Biochemist: The target is a core-binding (CB) domain-containing protein from Aphanomyces, possibly one domain of it: MTSRSSSTIEEARRNRISEDTRTGYASGINQVVKWAKLVYKNNLLRESSESACGYSLDLSEFSYNDFLEFLVWTVRNKPAIQPGTLSSYRSATKSLYKDHNLAIPDEFT
The starting binder is an antibody Fv, with VH as HC and VL as LC, each numbered sequentially: VH: EVQLVESGGGLVQPGGSLRLSCAASGFTFRKSVMVWVRQAPGKGLEWVAFILPGEDDTYYADTMKGRFTISRDNSKNTLYLQMNSLRAEDTAVYYCTRLQYNEDQRGVWGQGTLVTVSS VL: DIQMTQSPSSLSASVGDRVTITCSASSSVYDVYWYQQKPGKSPKPWIYRTSNLVSGVPSRFSGSGSGTDFTLTISSLQPEDFATYYCQHMDTDGLTFGQGTKVEIK

Predicted structure:
């Protein structure tokens, strides 16, 4: 019973989104991480073996204002970026909160 | 106080290899964006590569891709540039630098190390 | 893949002159950085994020611009200002220098 309950919870979490969507979200989070490294906001990052670059967002430090800074910086440096790509960064960030069983800050919704 | 010192330059034949080193001191190296820039005699500055915090976030100028590898050893506060398949056009002074983004990330350049690729 | 084009490539000016150097990007960029280099020396950081003077840079220097067009201005040229000036842009994918502007004594 315990094993099945654990497996059912993990299965639900894993099936919350498709694998293609999950891969796209990882790419989006990587862009936010790269930005933070480039602009010397390393306090927003934590080391992570799950990430290919060795870092992920520290959700206890990363705020909606930080996300807005990332978006403004991105649009100004990549003016041809598609609106759908910007929306995908927001969705990826929200998904990261959900994956860690954290409440999504109201400003993201 | 903040200092970068390049080494490893010298004379090498075309097709040869060299590894440049840049010793850093006076700042938190592992959190810094580090850059290699070169300058051919009498020419302007040309970006070679940069590496973000972390040891696998590397970016290269198109003309360097495939021949040069930037790396860092955060435990030794050292930046590296592995140069392979060297050509005469790679003759330059190679600088390592930490770019200034904000007032508290002081920008600094090393003195440079000369690489001469000649028969 | 952004190109940075400086203009002019060189100029001759007298002490006391107002000097303006331009840097044009092939597409919109967020910020531009400027460097001063004297012969035989390493470049020095001069202006960061378009308009902020690096500590120790004289107040006769200023930077401005947005979008694709950026300038470095020297309000009253001094003997120690004769050098080559480079603009630079950087993002998550790459870094590009302008070709440089040499400021010489007339």
């Amino acid at each position: 019973m315990t094993s099945r309950s654990s497996s059912t919870i993990e299965e639900a979490r894993r099936n919350r989104i498709s694998e293609d969507t999950r891969t796209g979200y990882a790419s989006g989070i990587n862009q936010v991480v790269k930005w933070a490294k480039l602009v010397y906001k390393n306090n927003l990052l934590r080391e992570s073996s799950e990430s290919a670059c060795g870092y992920s967002l520290d959700l206890s430090e990363f705020s909606y204002n930080d996300f807005l800074e990332f978006l403004v910086w991105t649009v100004r440096n990549k003016p041809a970026i598609q609106p759908g790509t910007l929306s995908s960064y927001r969705s990826a960030t929200k998904s990261l909160y959900k994956d860690h069983n954290l409440a999504i800050p109201d400003e993201f919704t | 106080e903040v200092q970068l010192v390049e080494s490893g330059g010298g004379l090498v034949q075309p097709g040869g290899s060299l590894r440049l080193s840049c010793a850093a001191s006076g700042f938190t190296f592992r959190k810094s964006v580090m850059v290699w820039v070169r300058q051919a005699p009498g020419k302007g500055l040309e970006w070679v590569a940069f590496i973000l915090p972390g040891e696998d976030d590397t970016y290269y100028a198109d003309t360097m891709k495939g021949r040069f590898t930037i790396s860092r050893d955060n435990s030794k506060n050292t930046l590296y540039l592995q140069m392979n398949s060297l050509r005469a056009e790679d003759t330059a002074v190679y600088y390592c630098t930490r770019l200034q983004y904000n007032e508290d990330q002081r920008g600094v350049w090393g003195q440079g190390t000369l690489v001469t690729v000649s028969s | 893949d952004i190109q940075m084009t400086q203009s002019p490539s060189s100029l001759s000016a007298s002490v006391g002159d107002r000097v303006t150097i331009t840097c044009s990007a092939s597409s919109s960029v967020y910020d531009v950085y400027w460097y001063q280099q004297k012969p035989g020396k390493s470049p020095k950081p001069w202006i960061y994020r378009t308009s902020n003077l690096v500590s120790g840079v004289p107040s006769r220097f200023s930077g401005s611009g947005s979008g694709t067009d950026f300038t470095l201005t020297i309000s009253s040229l001094q003997p120690e200002d004769f050098a080559t000036y480079y603009c630079q842009h950087m993002d998550t994918d790459g870094l590009t220098f302008g070709q440089g502007t040499k400021v010489e004594i007339k």
Where does it sit?

Structural biologist: On a mostly helical face of the target. L38, V39 and Y40 form a greasy centre, K34, K37 and K78 bring positive charge, and W73, R76, N77 and P79 lie under the light chain. HC covers the centre and the N42 and Y55 side. All of this, effects included, comes from a structure prediction model, and real binding may differ.

Biochemist: HC G54 lies in CDR-H2, just grazing the target's Y55. LC Y30, in CDR-L1, packs against W73, R76 and N77, and its backbone hydrogen-bonds to N77. Assess whether HC G54V / LC Y30F damages binding to the target.

Structural biologist: It does; binding is predicted to suffer badly, and the baseline stays. The model no longer settles on a reliable placement, so there are no new contacts to read. Valine adds bulk at 54 and phenylalanine removes a hydroxyl at 30, but this candidate can't say which matters.

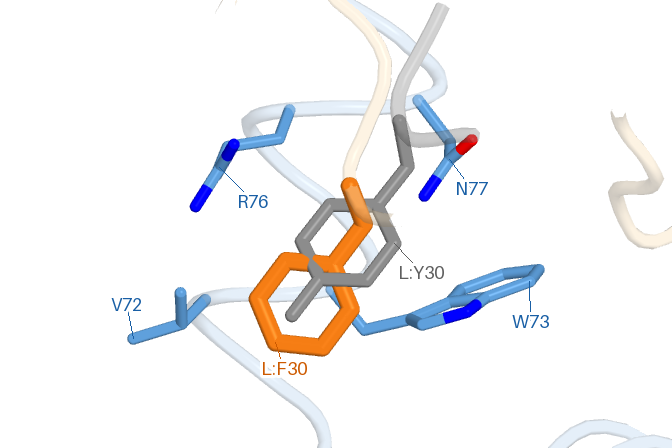
Close-up of LC Y30F near target V72, W73, R76 and N77, with the old side chain gray, the new one orange and the target's residues blue. In every panel, a dashed line is a polar contact in that particular model; the text follows the consensus of the predictions, so the two can differ.

Biochemist: HC Q105, in CDR-H3, rests on the target's Y40. What happens to binding in the HC Q105V variant?

Structural biologist: It likely goes up, so V105 joins the baseline. Valine still packs on Y40, and a nonpolar side chain probably suits that aromatic ring better than a polar amide does. Elsewhere, LC S28 gains a side-chain hydrogen bond to the backbone of R76, while LC T92 loses its hydrogen bond to K78.

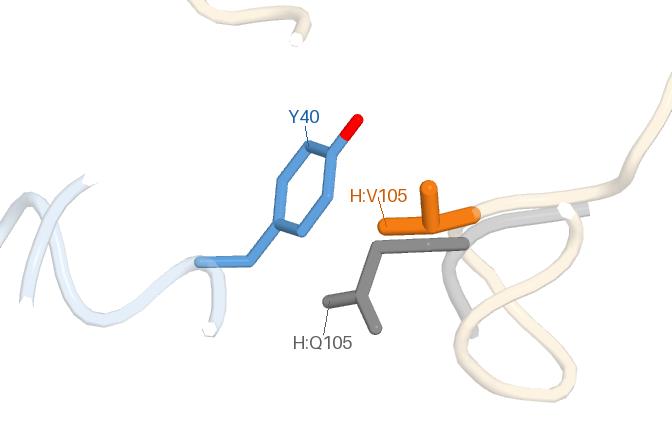
Close-up of HC Q105V beside target Y40.

Biochemist: LC M90 is in CDR-L3, against the target's L38. Suppose LC M90I were introduced into the binder. What would happen to its binding?

Structural biologist: It would likely improve, and I90 is carried forward. One nonpolar side chain replaces another on L38, so the contact itself hardly explains the gain. HC V33 now packs on L38 too, which may help, although HC Y59 gives up its hydrogen bond to K34.

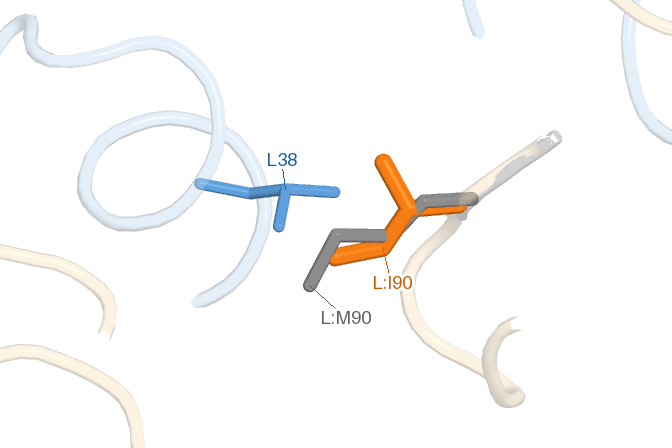
Close-up of LC M90I beside target L38.

Biochemist: Next, CDR-H2. HC P53 packs on the target's K37 and hydrogen-bonds to it through its backbone, while HC D57 makes a salt bridge with K37 and packs on K34. Does HC P53N / D57R sacrifice binding strength?

Structural biologist: Yes, much of it is predicted to be sacrificed, and the baseline is unchanged. The pose is no longer dependable. Arginine at 57 would put positive charge where an acid had been pairing with a lysine, a plausible cause, but P53N came along with it and the effects can't be separated.

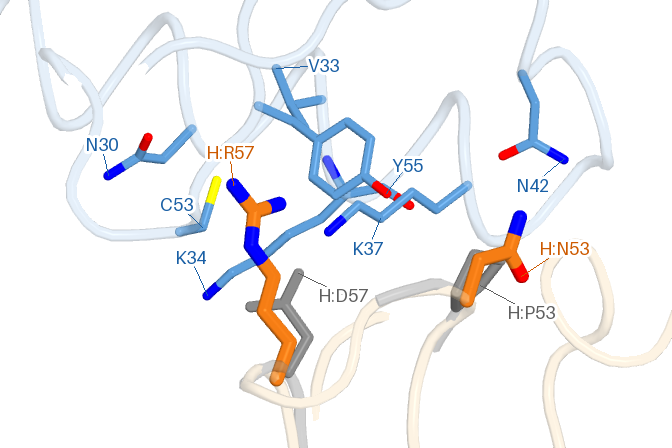
Close-up of HC P53N / D57R, laid onto the earlier design's pose, near target K34, K37, N42 and Y55.

Biochemist: LC S28, in CDR-L1, packs on the target's P79, and its side chain hydrogen-bonds to the backbone of R76. Will the target be bound less tightly after LC S28T?

Structural biologist: Yes, less tightly, by the model's estimate, so S28 stays. Threonine keeps a hydroxyl and packs on both R76 and P79, yet the hydrogen bond to R76 is gone. The extra bulk may not fit as well here, though the contacts give only a partial explanation.

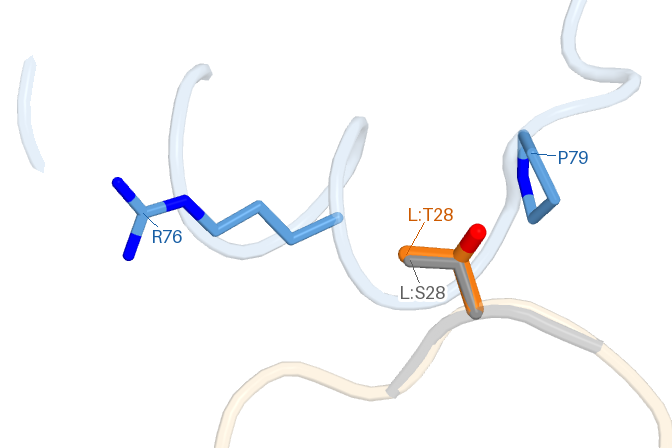
Close-up of LC S28T beside target R76 and P79.

Biochemist: HC K31 sits in CDR-H1 at the edge of the site, its backbone hydrogen-bonded to the target's N42. Would HC K31D hurt how this binder sticks to the target?

Structural biologist: No, likely no real effect, and the baseline keeps K31. The charge flips, but the bond to N42 comes from the backbone and survives, which probably explains the tolerance.

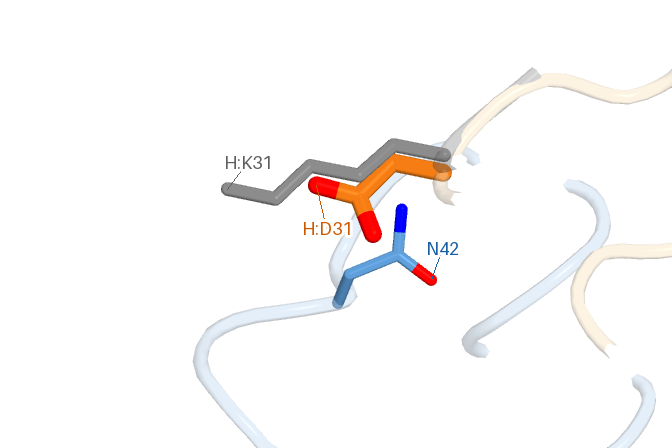
Close-up of HC K31D beside target N42.

Biochemist: Back to CDR-L1, with both contact residues changed at once. Assess whether LC S28L / Y30H damages binding to the target.

Structural biologist: It does; binding is expected to suffer severely, and the baseline holds. L28 still packs on P79 but can't replace serine's side-chain hydrogen bond to R76. H30 still packs on W73, R76 and N77 but loses the backbone hydrogen bond to N77. HC K31 gains packing on N42. The blame can't be divided between the two changes.

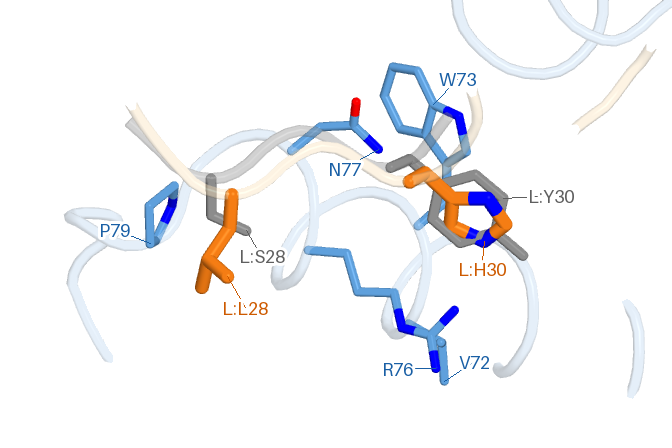
Close-up of LC S28L / Y30H near target W73, R76, N77 and P79.

Biochemist: HC P53 again, this time with a long, positively charged replacement beside the target's K37. What happens to binding in the HC P53K variant?

Structural biologist: It likely stays put, so P53 remains in the baseline. K53 keeps the backbone hydrogen bond and the packing on K37, and reaches Y55 as well. HC Y59 regains its hydrogen bond to K34, but HC K31 loses its backbone bond to N42. Those gains and losses may roughly cancel.

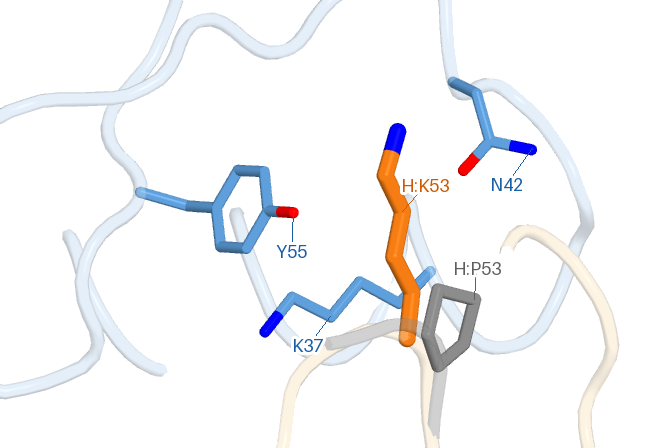
Close-up of HC P53K near target K37, N42 and Y55.

Biochemist: HC S32, in CDR-H1, makes only marginal contact with the target's Y40. Suppose HC S32F were introduced into the binder. What would happen to its binding?

Structural biologist: It would probably weaken, and S32 stays. F32 does pack on Y40, ring to ring, and HC Y59 gains a hydrogen bond to K34. However, HC Y101 loses its side-chain hydrogen bond to the backbone of V39. The larger ring may be disturbing its neighbours.

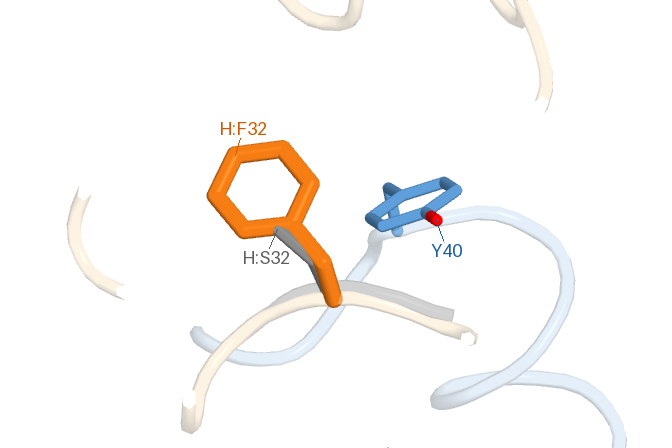
Close-up of HC S32F beside target Y40.

Biochemist: HC D56, in CDR-H2, lies at the fringe near the target's A52 and C53. Does HC D56S sacrifice binding strength?

Structural biologist: No, strength is predicted to be preserved, without a gain, so the baseline keeps D56. Serine grazes C53 much as aspartate did. Neither makes a firm contact, which probably explains why the loss of charge matters little.

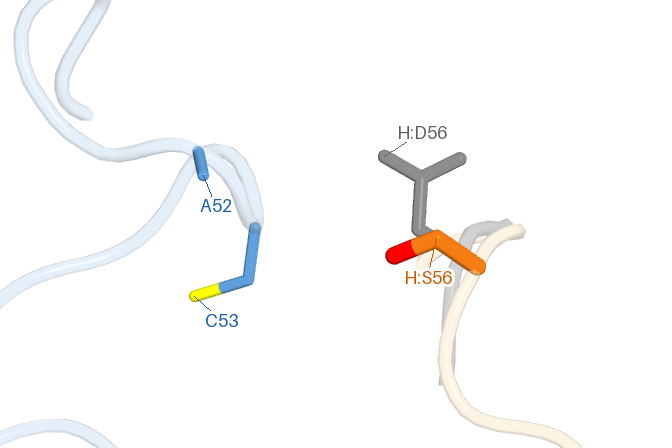
Close-up of HC D56S near target A52 and C53.

Biochemist: Now LC Y30 loses its whole side chain, and with it the packing on W73 and R76. Will the target be bound less tightly after LC Y30G?

Structural biologist: No, about equally tightly, the model suggests, and Y30 stays in the baseline. G30 still hydrogen-bonds through its backbone, to R76 and N77. LC T92 bonds to K78 and HC L99 bonds to Y40 through its backbone, while HC Y101 and LC S28 lose their bonds to the backbones of V39 and R76. These shifts may compensate for the missing ring.

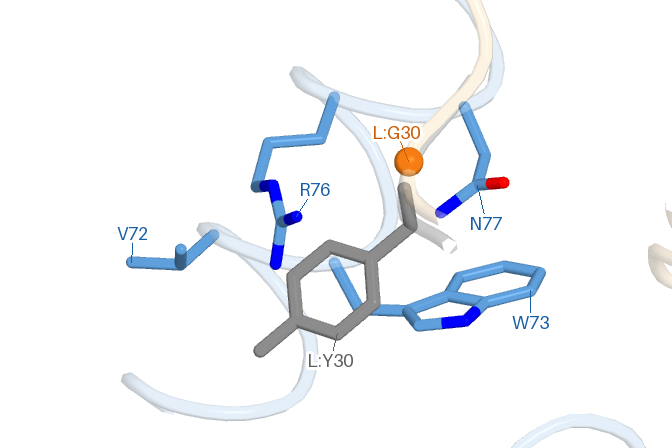
Close-up of LC Y30G near target W73, R76 and N77.

Biochemist: Two changes already seen singly now come together, an acid at 31 and a lysine at 53. Would HC K31D / P53K hurt how this binder sticks to the target?

Structural biologist: No, it should help, actually, and both enter the baseline. D31 now packs on N42 in place of its backbone bond. K53 holds K37 through packing and a backbone hydrogen bond, and also packs on Y55. HC Y59 bonds to K34. Each change alone is predicted to be neutral, so the gain belongs to the pair; perhaps the acid offsets the added positive charge near the target's lysines.

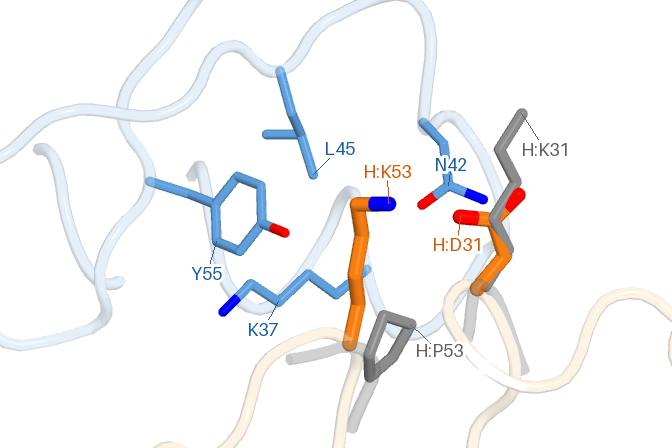
Close-up of HC K31D / P53K near target K37, N42, L45 and Y55.

Biochemist: Next, K53 is trimmed away and Y59, which hydrogen-bonds to the target's K34, is shortened. Assess whether HC K53G / Y59T damages binding to the target.

Structural biologist: It doesn't; binding is predicted to be stable, and the baseline stays as it is. G53 keeps the backbone hydrogen bond to K37 but not the packing on K37 and Y55, and T59 has no lasting contact. HC D56 picks up packing on C53, and LC Y30 a backbone bond to R76. The surviving backbone bond may be what counts most at 53.

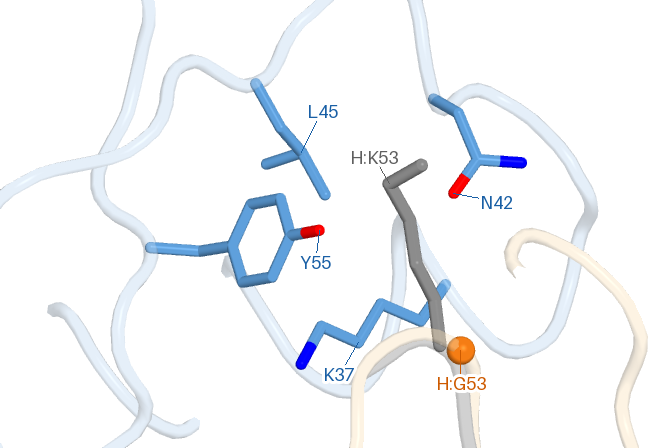
Close-up of HC K53G near target K37, N42, L45 and Y55.

Biochemist: HC V33, in CDR-H1, packs on L38 and Y40 at the centre, with a backbone hydrogen bond to Y40. What happens to binding in the HC V33A variant?

Structural biologist: It likely goes down, so V33 stays. A33 keeps the backbone bond but loses the packing on both residues, probably because alanine is too small to fill the space. HC D31 also loses its packing on N42. A new backbone bond from HC L99 to Y40 doesn't appear to make up for it.

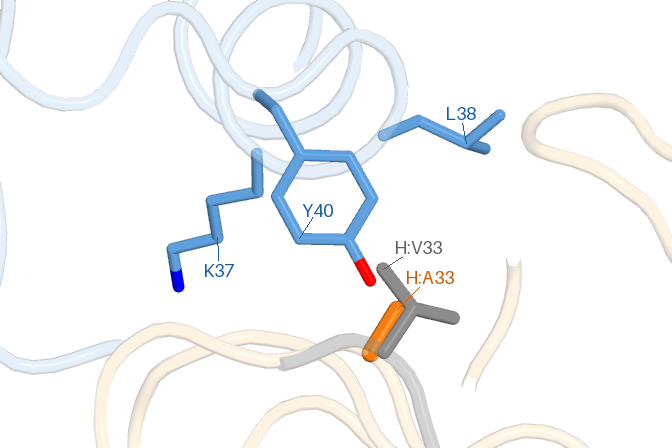
Close-up of HC V33A near target K37, L38 and Y40.

Biochemist: HC L52, in CDR-H2, packs on the target's K34, K37 and L38. LC D93, in CDR-L3, forms a salt bridge with K78. Suppose HC L52D / LC D93N were introduced into the binder. What would happen to its binding?

Structural biologist: It would probably weaken drastically, and the baseline stands. No trustworthy pose remains. Aspartate would set a charge against L38, and asparagine can't form a salt bridge with K78. Either loss could matter, and the candidate doesn't separate them.

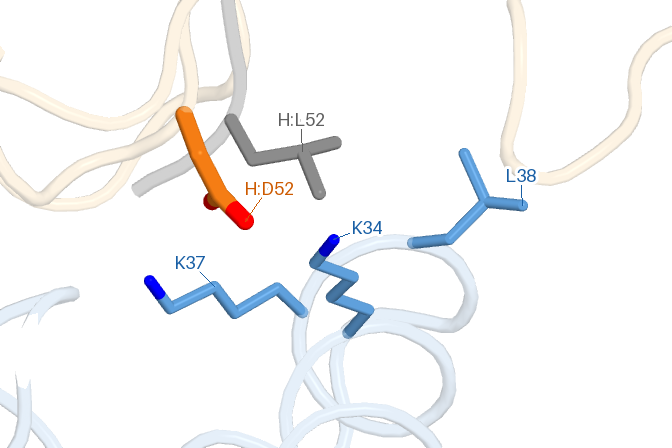
Close-up of HC L52D, laid onto the earlier design's pose, near target K34, K37 and L38.

Biochemist: LC T92, in CDR-L3, packs on the target's K34 and W73, and HC D31 packs on N42. Does HC D31K / LC T92D sacrifice binding strength?

Structural biologist: Yes, a great deal is predicted to be sacrificed, so neither change is kept. The placement becomes unreliable. Lysine at 31 alongside K53 was already modelled in the P53K candidate without such a collapse, so suspicion falls on T92D. An acid near K34 and K78 might look attractive, and the contacts don't explain why it fails.

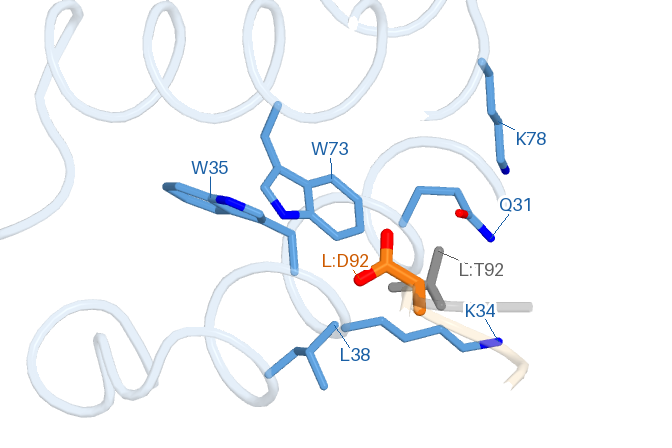
Close-up of LC T92D, laid onto the earlier design's pose, near target K34, L38, W73 and K78.

Biochemist: Now tyrosines replace HC K53 and HC V105, near the target's Y55 and Y40. Will the target be bound less tightly after HC K53Y / V105Y?

Structural biologist: Yes, less tightly, according to the prediction, and the baseline is kept. Yet contacts are added: Y53 packs on K37, Y40, N42, L45 and Y55 and hydrogen-bonds to N42 and the backbone of K37, while Y105 packs on Y40 and bonds to N42. HC R30 also pairs with E47, HC F50 packs on L38, and HC L99 bonds to Y40 through its backbone. HC V33 loses its packing on L38, perhaps because the bulky rings shift the centre. The separate effects are unknown.

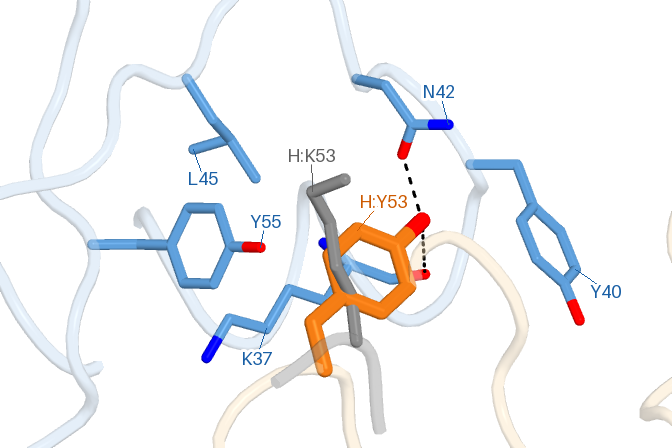
Close-up of HC K53Y near target K37, Y40, N42, L45 and Y55.

Biochemist: Last, LC Y30 sheds only its hydroxyl, with nothing else changed. Would LC Y30F hurt how this binder sticks to the target?

Structural biologist: No, likely no real effect, and Y30 stays. F30 packs on W73 and R76 and keeps the backbone bond to N77, so the hydroxyl seems dispensable. That shifts suspicion for the earlier G54V / Y30F failure towards G54V or the combination, though the background differed then.

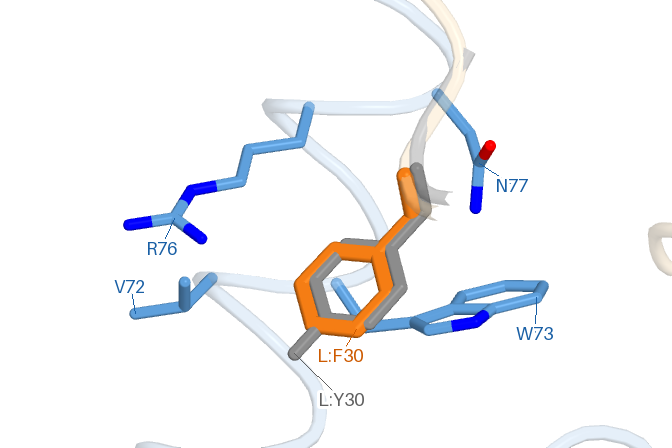
Close-up of LC Y30F near target V72, W73, R76 and N77.

Biochemist: So which design comes out on top?

Structural biologist: The baseline as it now stands, carrying HC K31D, P53K and Q105V with LC M90I. It is predicted to bind far better than the start: VH: EVQLVESGGGLVQPGGSLRLSCAASGFTFRDSVMVWVRQAPGKGLEWVAFILKGEDDTYYADTMKGRFTISRDNSKNTLYLQMNSLRAEDTAVYYCTRLQYNEDVRGVWGQGTLVTVSS VL: DIQMTQSPSSLSASVGDRVTITCSASSSVYDVYWYQQKPGKSPKPWIYRTSNLVSGVPSRFSGSGSGTDFTLTISSLQPEDFATYYCQHIDTDGLTFGQGTKVEIK

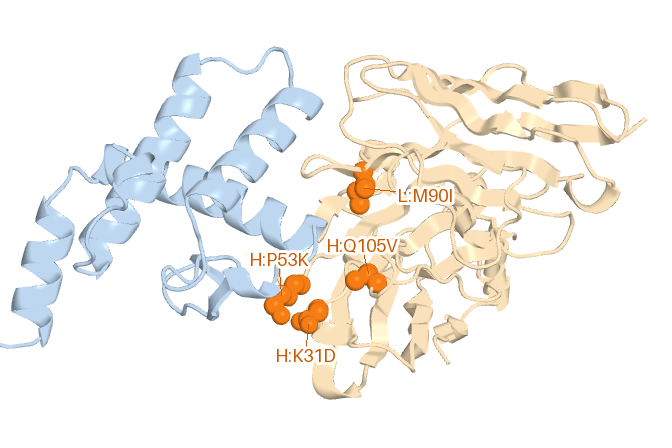
The whole final complex, with the target pale blue, the binder pale orange and the side chains that differ from the start as orange spheres.

Biochemist: What does this target want from a binder?

Structural biologist: The predictions favor a snug, nonpolar centre over L38 and Y40: valine at HC 33, where alanine is too little, valine at HC 105 and isoleucine at LC 90. Leucine at HC 52 probably belongs to that core, though it was only tested together with LC D93N.

Around it, the target's lysines seem to call for acids at HC 57 and LC 93, again with some doubt, since both were changed only in pairs. An acid isn't welcome everywhere: LC 92 looks best left as threonine. At the N42 and Y55 edge, aspartate at HC 31 works with lysine at HC 53, although 53 tolerates glycine when Y59T comes too.

Under the light chain, a small serine at LC 28 is favored over threonine. LC 30 accepts tyrosine, phenylalanine or even glycine, each of which keeps a backbone bond to N77. HC 56 is also forgiving.

What to avoid is phenylalanine at HC 32, probably valine at HC 54, and the tyrosine pair at HC 53 and 105. That pair carries the broadest lesson: more contacts don't guarantee better predicted binding.